Biochemist: A cysteine sits next to last in our target, a TusE/DsrC/DsvC family sulfur relay protein from Mailhella, and our 72-residue minibinder lies against the surface that includes it.

The target sequence is: MAEVSYEGKTFEVDEDGFLLRFDDWCPEWLDYVKESEGIAELSDDHKKVIDFLQDYYKKNGIAPMVRIMTKNTGYKLKDIYALFPSGPGKGACKMAGLPKPTGCV

The starting binder is: DDEDILEIFERAFEWLRRNPNEEAAEELLDMVEELLEEAEEEGDEEIIRRVEELIRKLRRLIRRIRRRRRNR

The two are predicted to dock like this:
Amino acid sequence: MAEVSYEGKTFEVDEDGFLLRFDDWCPEWLDYVKESEGIAELSDDHKKVIDFLQDYYKKNGIAPMVRIMTKNTGYKLKDIYALFPSGPGKGACKMAGLPKPTGCV
Amino acid sequence: DDEDILEIFERAFEWLRRNPNEEAAEELLDMVEELLEEAEEEGDEEIIRRVEELIRKLRRLIRRIRRRRRNR
């Protein structure tokens, strides 16, 4: 277990920097990951992906596979990488407060 | 672009060769198959060829992992 401090808040994270507990997710966490990814502003496209991921996780208890994400959001894989430079796992899932996906990306 | 994404997946495959994990390999295969679909829509023949080769490598790795699990 490790900690990250951002704008007066402290977050518990796993070894790879993912939020340890989904219930700790808040706007400050979102801003923290946005800044670390170099994203200037979160667009409606970003928010659509994040909302999908959080809703999916609340229902299923796991992060979705990438094809589930692309099918349900309508974004192609390259659109996901354009929105989230670190990709669907290290970028999008991390920003949404989901645990690290099992996959390699 | 597709080449940058493919390079990420190729590095992930090399890690999986050294650190076999059936679930992780299947997840990577799913992502690589999605990239193939996108590359085919764009008609990038070099990317298509490389993605198809990676798919073959991944399928072979998954079969090897499954066989080792059965033989144990």

How do they meet?

Structural biologist: The binder's first helix rests on target L77, K78, Y81, C104 and V105. Its second helix sets M31 against target V66 and offers acidic side chains to target R67, K76 and K78. Every residue I mention from M65 upward is the target's, and the lower numbers are the binder's. All these structures and outcomes are computed, and none is measured.

Biochemist: What happens to binding if we go with I5V?

Structural biologist: It is predicted to be roughly unchanged, so the starting design remains our baseline. The shorter valine in the first helix loses target L77 but still reaches K78 and Y81. Elsewhere, binder E34 gains packing against R67, while D30 loses its packing and backbone hydrogen bond there.

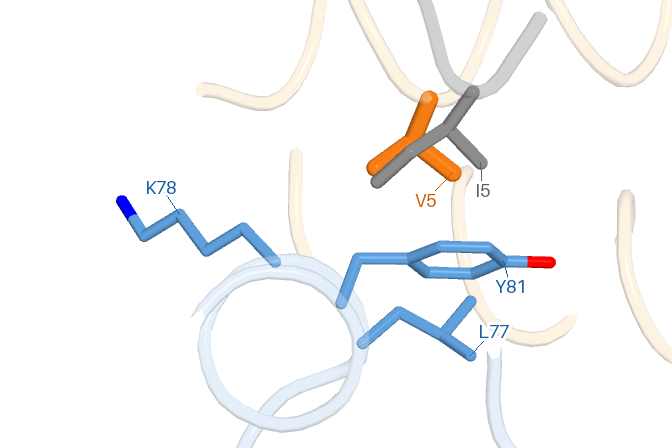
I5V is shown with the old side chain in gray, the new one in orange, and target L77, K78 and Y81 in blue. These views use one predicted model apiece and draw its polar contacts as dashes; the description keeps to bonds found in a majority of the models.

Biochemist: Is the A12I variant a weaker or stronger partner?

Structural biologist: Weaker, the prediction says, so we leave it. This first-helix alanine only grazes target V105, and with isoleucine the binder cannot be placed reliably. The extra bulk may fit poorly among its present neighbors.

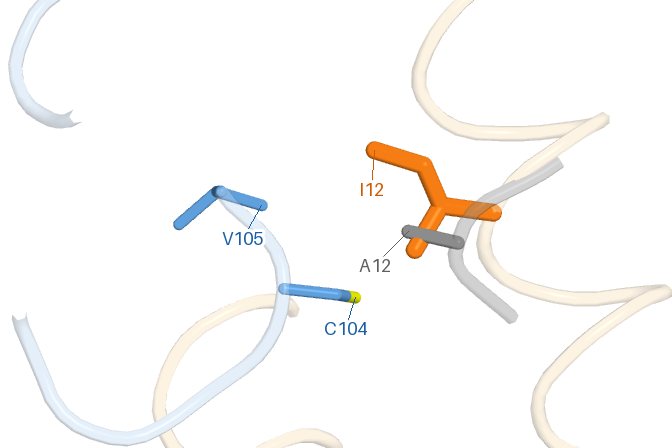
A12I is shown with target C104 and V105.

Biochemist: Is D2N a better binder than the baseline?

Structural biologist: No, they are predicted to be on par, and the baseline stands. Either residue, at the start of the first helix, just brushes target K78, so that charge seems to matter little.

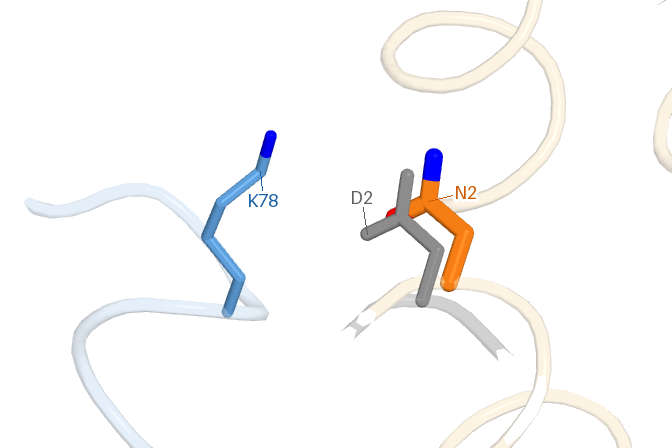
D2N is shown with target K78.

Biochemist: After E27N, does binding go down?

Structural biologist: No, predicted binding goes up, and this becomes the baseline. The second-helix glutamate lies against target T102 and G103, hydrogen bonding to the G103 backbone. Asparagine bonds to the T102 backbone instead, and binder E23 also gains a hydrogen bond to T102. Farther along, E34 shifts its packing from T70 to R67. A short, neutral amide may suit the target's tail loop better.

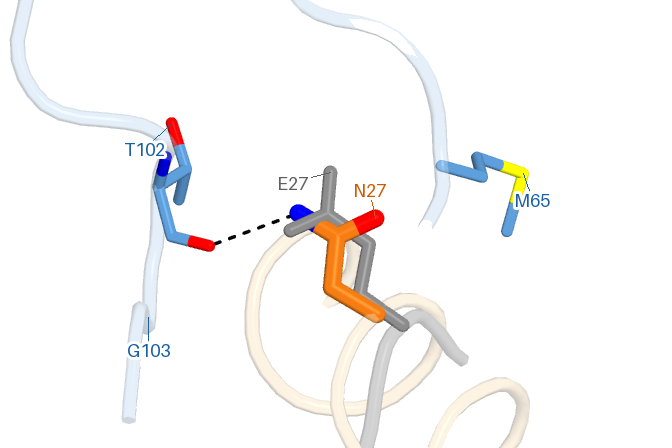
E27N is shown with target M65, T102 and G103.

Biochemist: Consider I5L+M31R. Does it raise, lower or preserve binding?

Structural biologist: It lowers predicted binding sharply, and no dependable complex emerges. In the baseline, I5 touches target K78 and Y81, while M31 nestles among V66, P88 and V105. A charge in that nonpolar patch is probably costly, though the leucine may contribute.

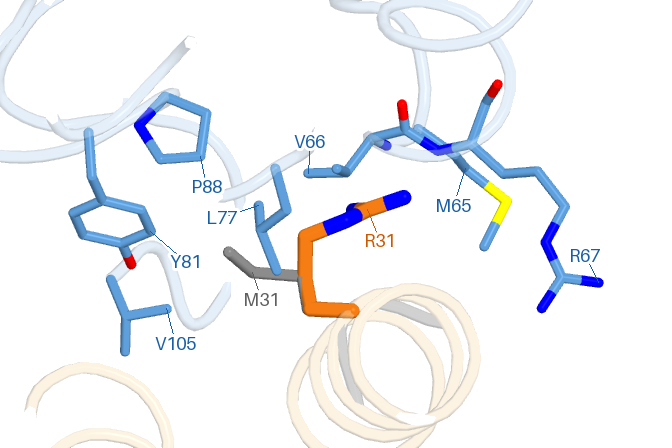
M31R is overlaid on the earlier design's pose, with target V66, P88 and V105 among the residues drawn.

Biochemist: Does I5W+E34Q compromise binding?

Structural biologist: Yes, severely in the prediction, leaving the binder's position uncertain. Glutamine cannot keep E34's salt bridge to target R67, and tryptophan may crowd K78 and Y81. I cannot separate those effects.

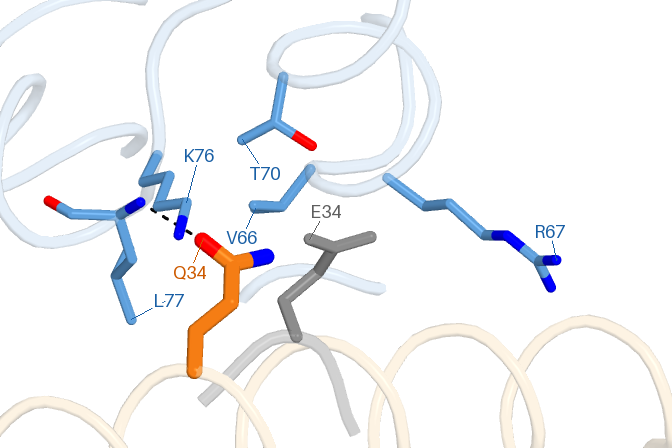
E34Q is shown with target R67, T70 and L77.

Biochemist: What happens with D30E+E53R?

Structural biologist: Predicted binding improves, and both changes carry forward. The contacts don't explain it. In the second helix, E30 stays against target M65 but gives up the aspartate's salt bridge to R67 and its backbone hydrogen bonds to V66 and R67. Binder E23 loses its bond to T102 too. Position 53, in the third helix, has no lasting target contact before or after, and neither change can be credited alone.

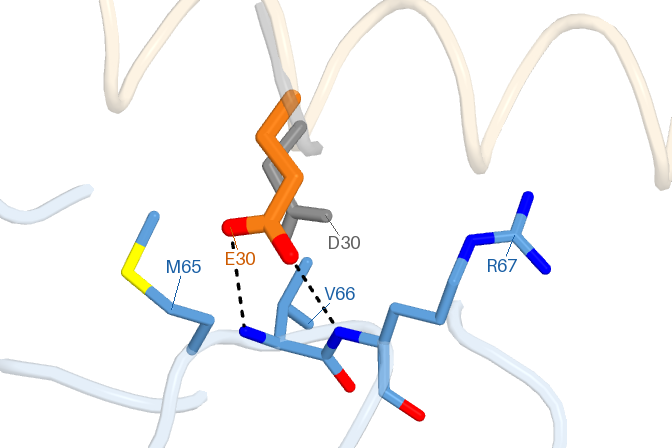
D30E is shown with target M65, V66 and R67.

Biochemist: Is E37M+E38D a weaker or stronger partner?

Structural biologist: Weaker, by prediction. Binder E38 lies against target K76 and L77 and hydrogen bonds to the backbone of L77 and K78. Aspartate loses the L77 packing and the K78 bond, perhaps for lack of reach. Methionine also gives up E37's faint touch on R67, and binder I8 leaves Y81, so the blame may be shared.

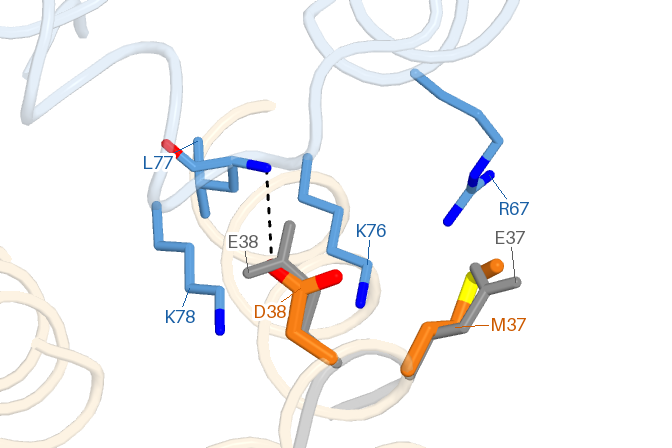
E37M+E38D is shown with target R67, K76, L77 and K78.

Biochemist: Is E41N better than the baseline?

Structural biologist: No, it is predicted to be a poorer binder. Neutral asparagine loses the salt bridge from the second helix to target K76, and binder I8 slips off Y81. That suggests a negative charge is useful here.

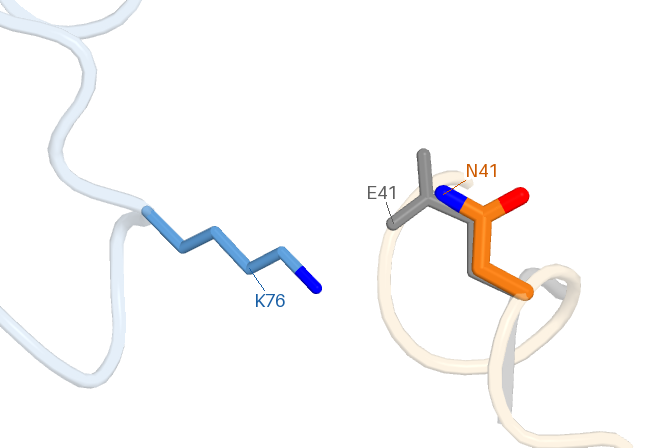
E41N is shown with target K76.

Biochemist: After A12V, does binding drop?

Structural biologist: Yes, predicted binding drops steeply, with no trustworthy arrangement of the chains. In this baseline, a branched side chain may be hard to accommodate near target V105, and valine also favors a helix less than alanine does.

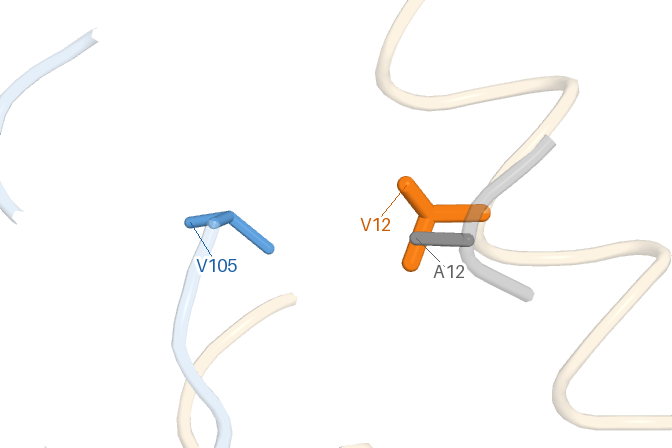
A12V is shown with target V105.

Biochemist: Does M31A raise, lower or preserve binding?

Structural biologist: It greatly lowers computed binding, and the binder finds no clear seat. Alanine is presumably too short to cover target V66, P88 and V105. This change comes alone, so it points directly to the methionine's importance.

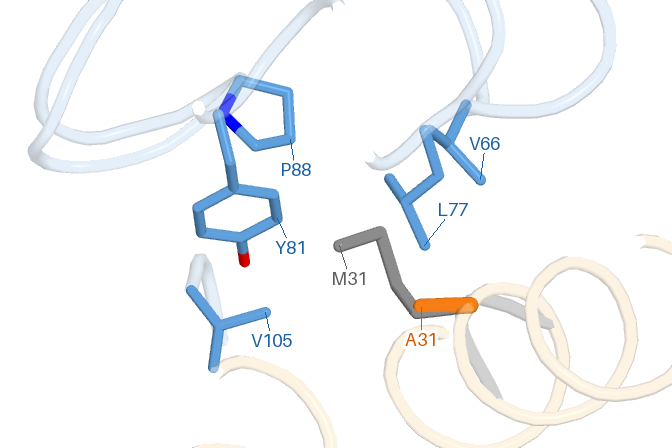
M31A is overlaid on the earlier design's pose, with target V66, L77, Y81, P88 and V105.

Biochemist: Does I5V+A12I compromise binding?

Structural biologist: No, it is a predicted improvement and our new baseline. V5 keeps target L77, K78 and Y81, while I12 now sits firmly against V105. Binder F9 and M31 both trade V105 for Y81, and N27 settles against G103.

On the starting design, I5V alone is neutral and A12I alone is harmful. Perhaps trimming position 5 lets the helix accommodate a larger residue at 12, although the changes adopted in between could also matter.

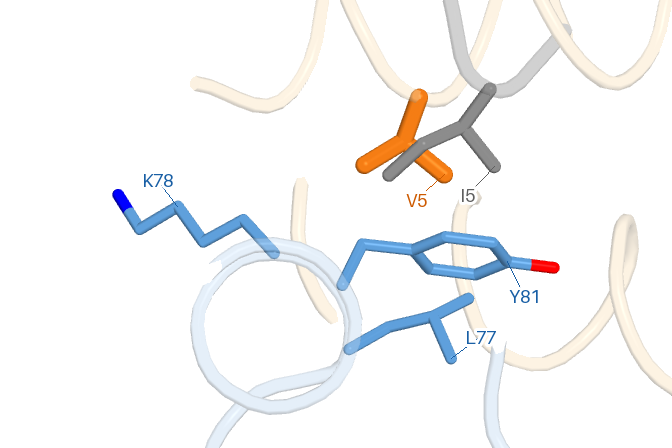
I5V is shown with target L77, K78 and Y81.

Biochemist: What happens if we go with A24Y+E38Y?

Structural biologist: Predicted binding gets far weaker, and the docking is unreliable. Binder A24 only skims target G103 and V105, so a ring may not fit there. Tyrosine at 38 also removes the carboxylate that holds the L77 and K78 backbone. Either could be responsible.

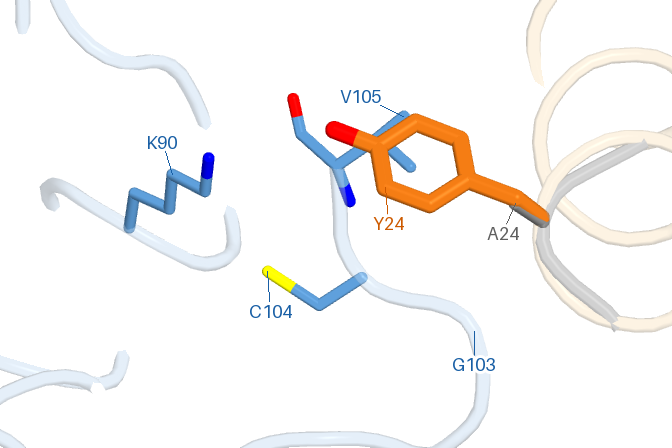
A24Y is overlaid on the earlier design's pose, with target K90, G103, C104 and V105.

Biochemist: Is F9W a weaker or stronger partner?

Structural biologist: Much weaker, it appears from the prediction, which gives no convincing complex. Phenylalanine in the first helix fits against target L77 and Y81. Tryptophan is also aromatic, but probably too large for that space.

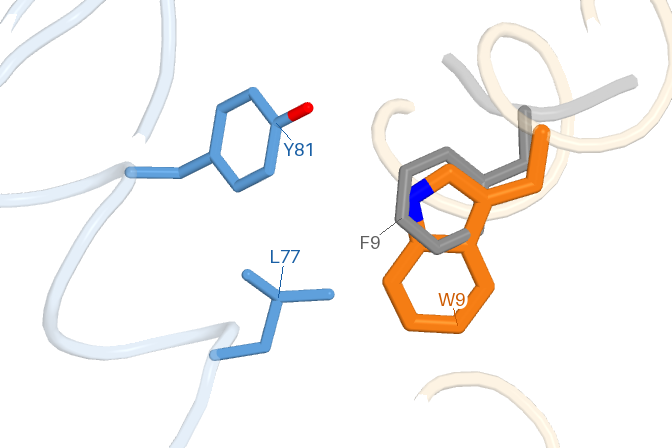
F9W is shown with target L77 and Y81.

Biochemist: Is I12Y+E41L a better binder than the baseline?

Structural biologist: No, it is predicted to be far poorer, with its placement unresolved. Tyrosine may overfill the spot where I12 meets target V105, and leucine cannot form E41's salt bridge to K76. Their separate costs are unknown.

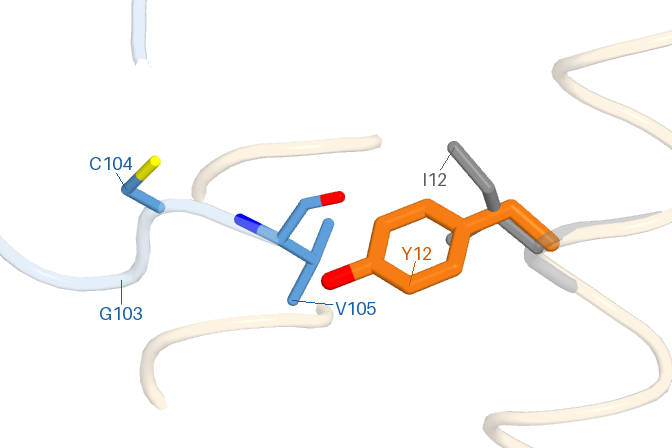
I12Y is overlaid on the earlier design's pose, with target G103, C104 and V105.

Biochemist: After E41D, does binding go down?

Structural biologist: No, predicted binding stays level, and the baseline keeps E41. Aspartate preserves the salt bridge to target K76, and binder A24 gains contact with G103. Set beside E41N, this suggests that charge matters more than length here.

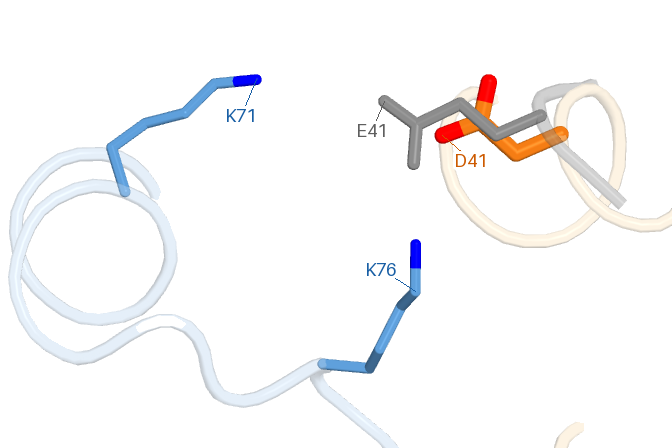
E41D is shown with target K71 and K76.

Biochemist: Consider E34D+E38M. Does it raise, lower or preserve binding?

Structural biologist: It lowers modelled binding drastically, leaving no reliable structure to inspect. Baseline E34 lies against target R67, T70 and L77, and aspartate may cover them poorly. Methionine cannot reproduce E38's hold on the L77 and K78 backbone. This variant isolates neither change.

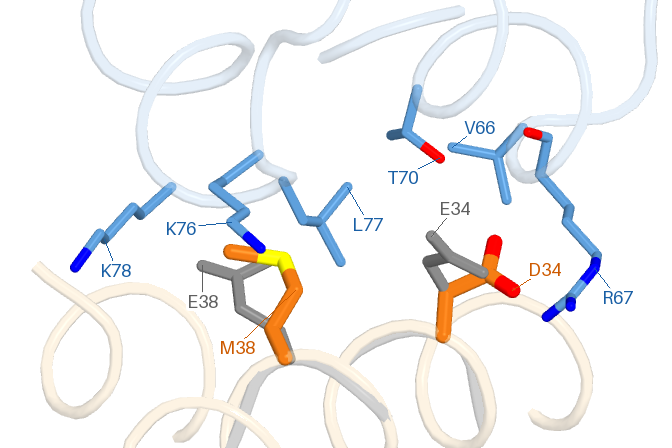
E34D+E38M is overlaid on the earlier design's pose, with target R67, T70, K76, L77 and K78.

Biochemist: Does E34V compromise binding?

Structural biologist: No, it is a predicted improvement, and we carry it forward. Valine gives up the salt bridge to target R67 and the hydrogen bond to T70, yet still rests against R67 and L77. Nonpolar packing therefore seems more useful here than charge.

The neighbors adjust as well. Binder E30 gains a hydrogen bond to the R67 backbone and E42 a salt bridge to K76, while M31 loses Y81 and P88, and E38 loses its K78 backbone bond.

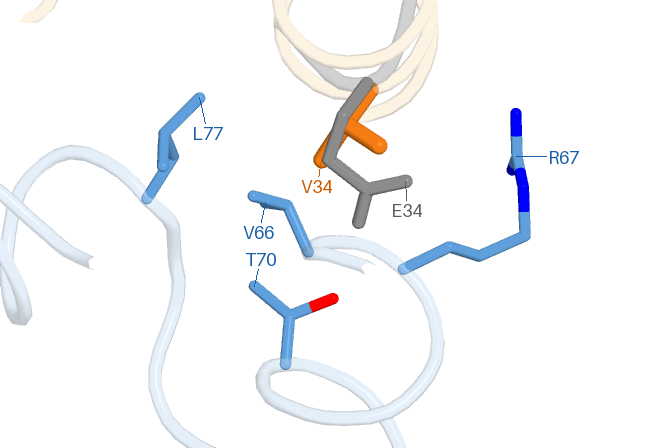
E34V is shown with target V66, R67, T70 and L77.

Biochemist: What happens with F9P+N27F?

Structural biologist: Predicted binding gets much weaker, so the baseline stands. Proline loses F9's contacts with target L77 and Y81 and may distort the first helix. Binder V5 also leaves Y81, and V34 leaves L77. F27 spreads over V66, G103 and C104, and M31 and L35 pick up L77, but new contacts need not mean a gain, and either change could do harm.

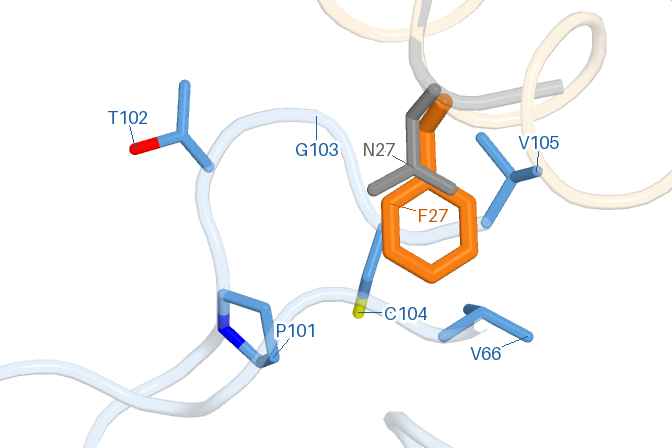
N27F is shown with target V66, T102, G103 and C104.

Biochemist: Which design comes out best overall?

Structural biologist: The one carrying I5V+A12I+E27N+D30E+E34V+E53R. It is predicted to bind far better than the start, and its interface is modelled with confidence.

Its sequence is: DDEDVLEIFERIFEWLRRNPNEEAAENLLEMVEVLLEEAEEEGDEEIIRRVERLIRKLRRLIRRIRRRRRNR

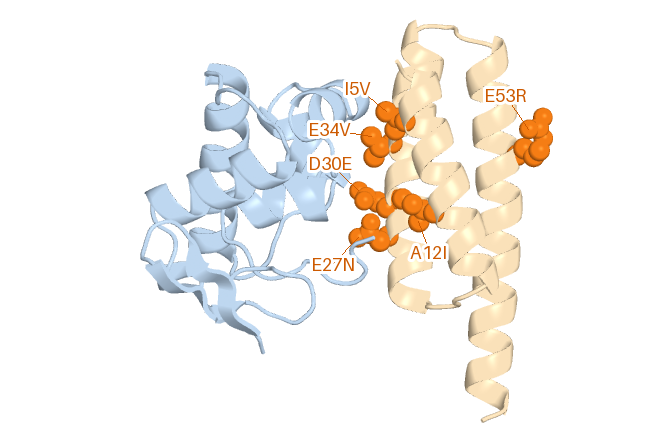
The final complex shows the target in pale blue and the binder in pale orange, with side chains that differ from the start as orange spheres.

Biochemist: So what does this target want from a binder?

Structural biologist: The predictions favor carefully sized nonpolar side chains at the center: binder V5, I8 and F9 over the target's L77 and Y81 patch, I12 on V105, M31 on V66, and V34 against R67 and L77. The gain with I12 appears only alongside V5.

Around that center, they favor a small amide at 27 beside the target's tail and acids facing its basic residues. That means glutamate at 38 to reach the L77 backbone, and either acid at 41, although in the final model it is E42 that pairs with K76 and K78. Binder E37 pairs with R67, and E30, adopted together with R53, bonds to the V66 and R67 backbone.

They argue against shrinking M31, enlarging F9 or neutralizing position 41. Variants with a charge at 31, proline at 9, a replacement for E38, or large rings at 5, 12, 24 or 27 also fare poorly, though that evidence comes only from paired changes.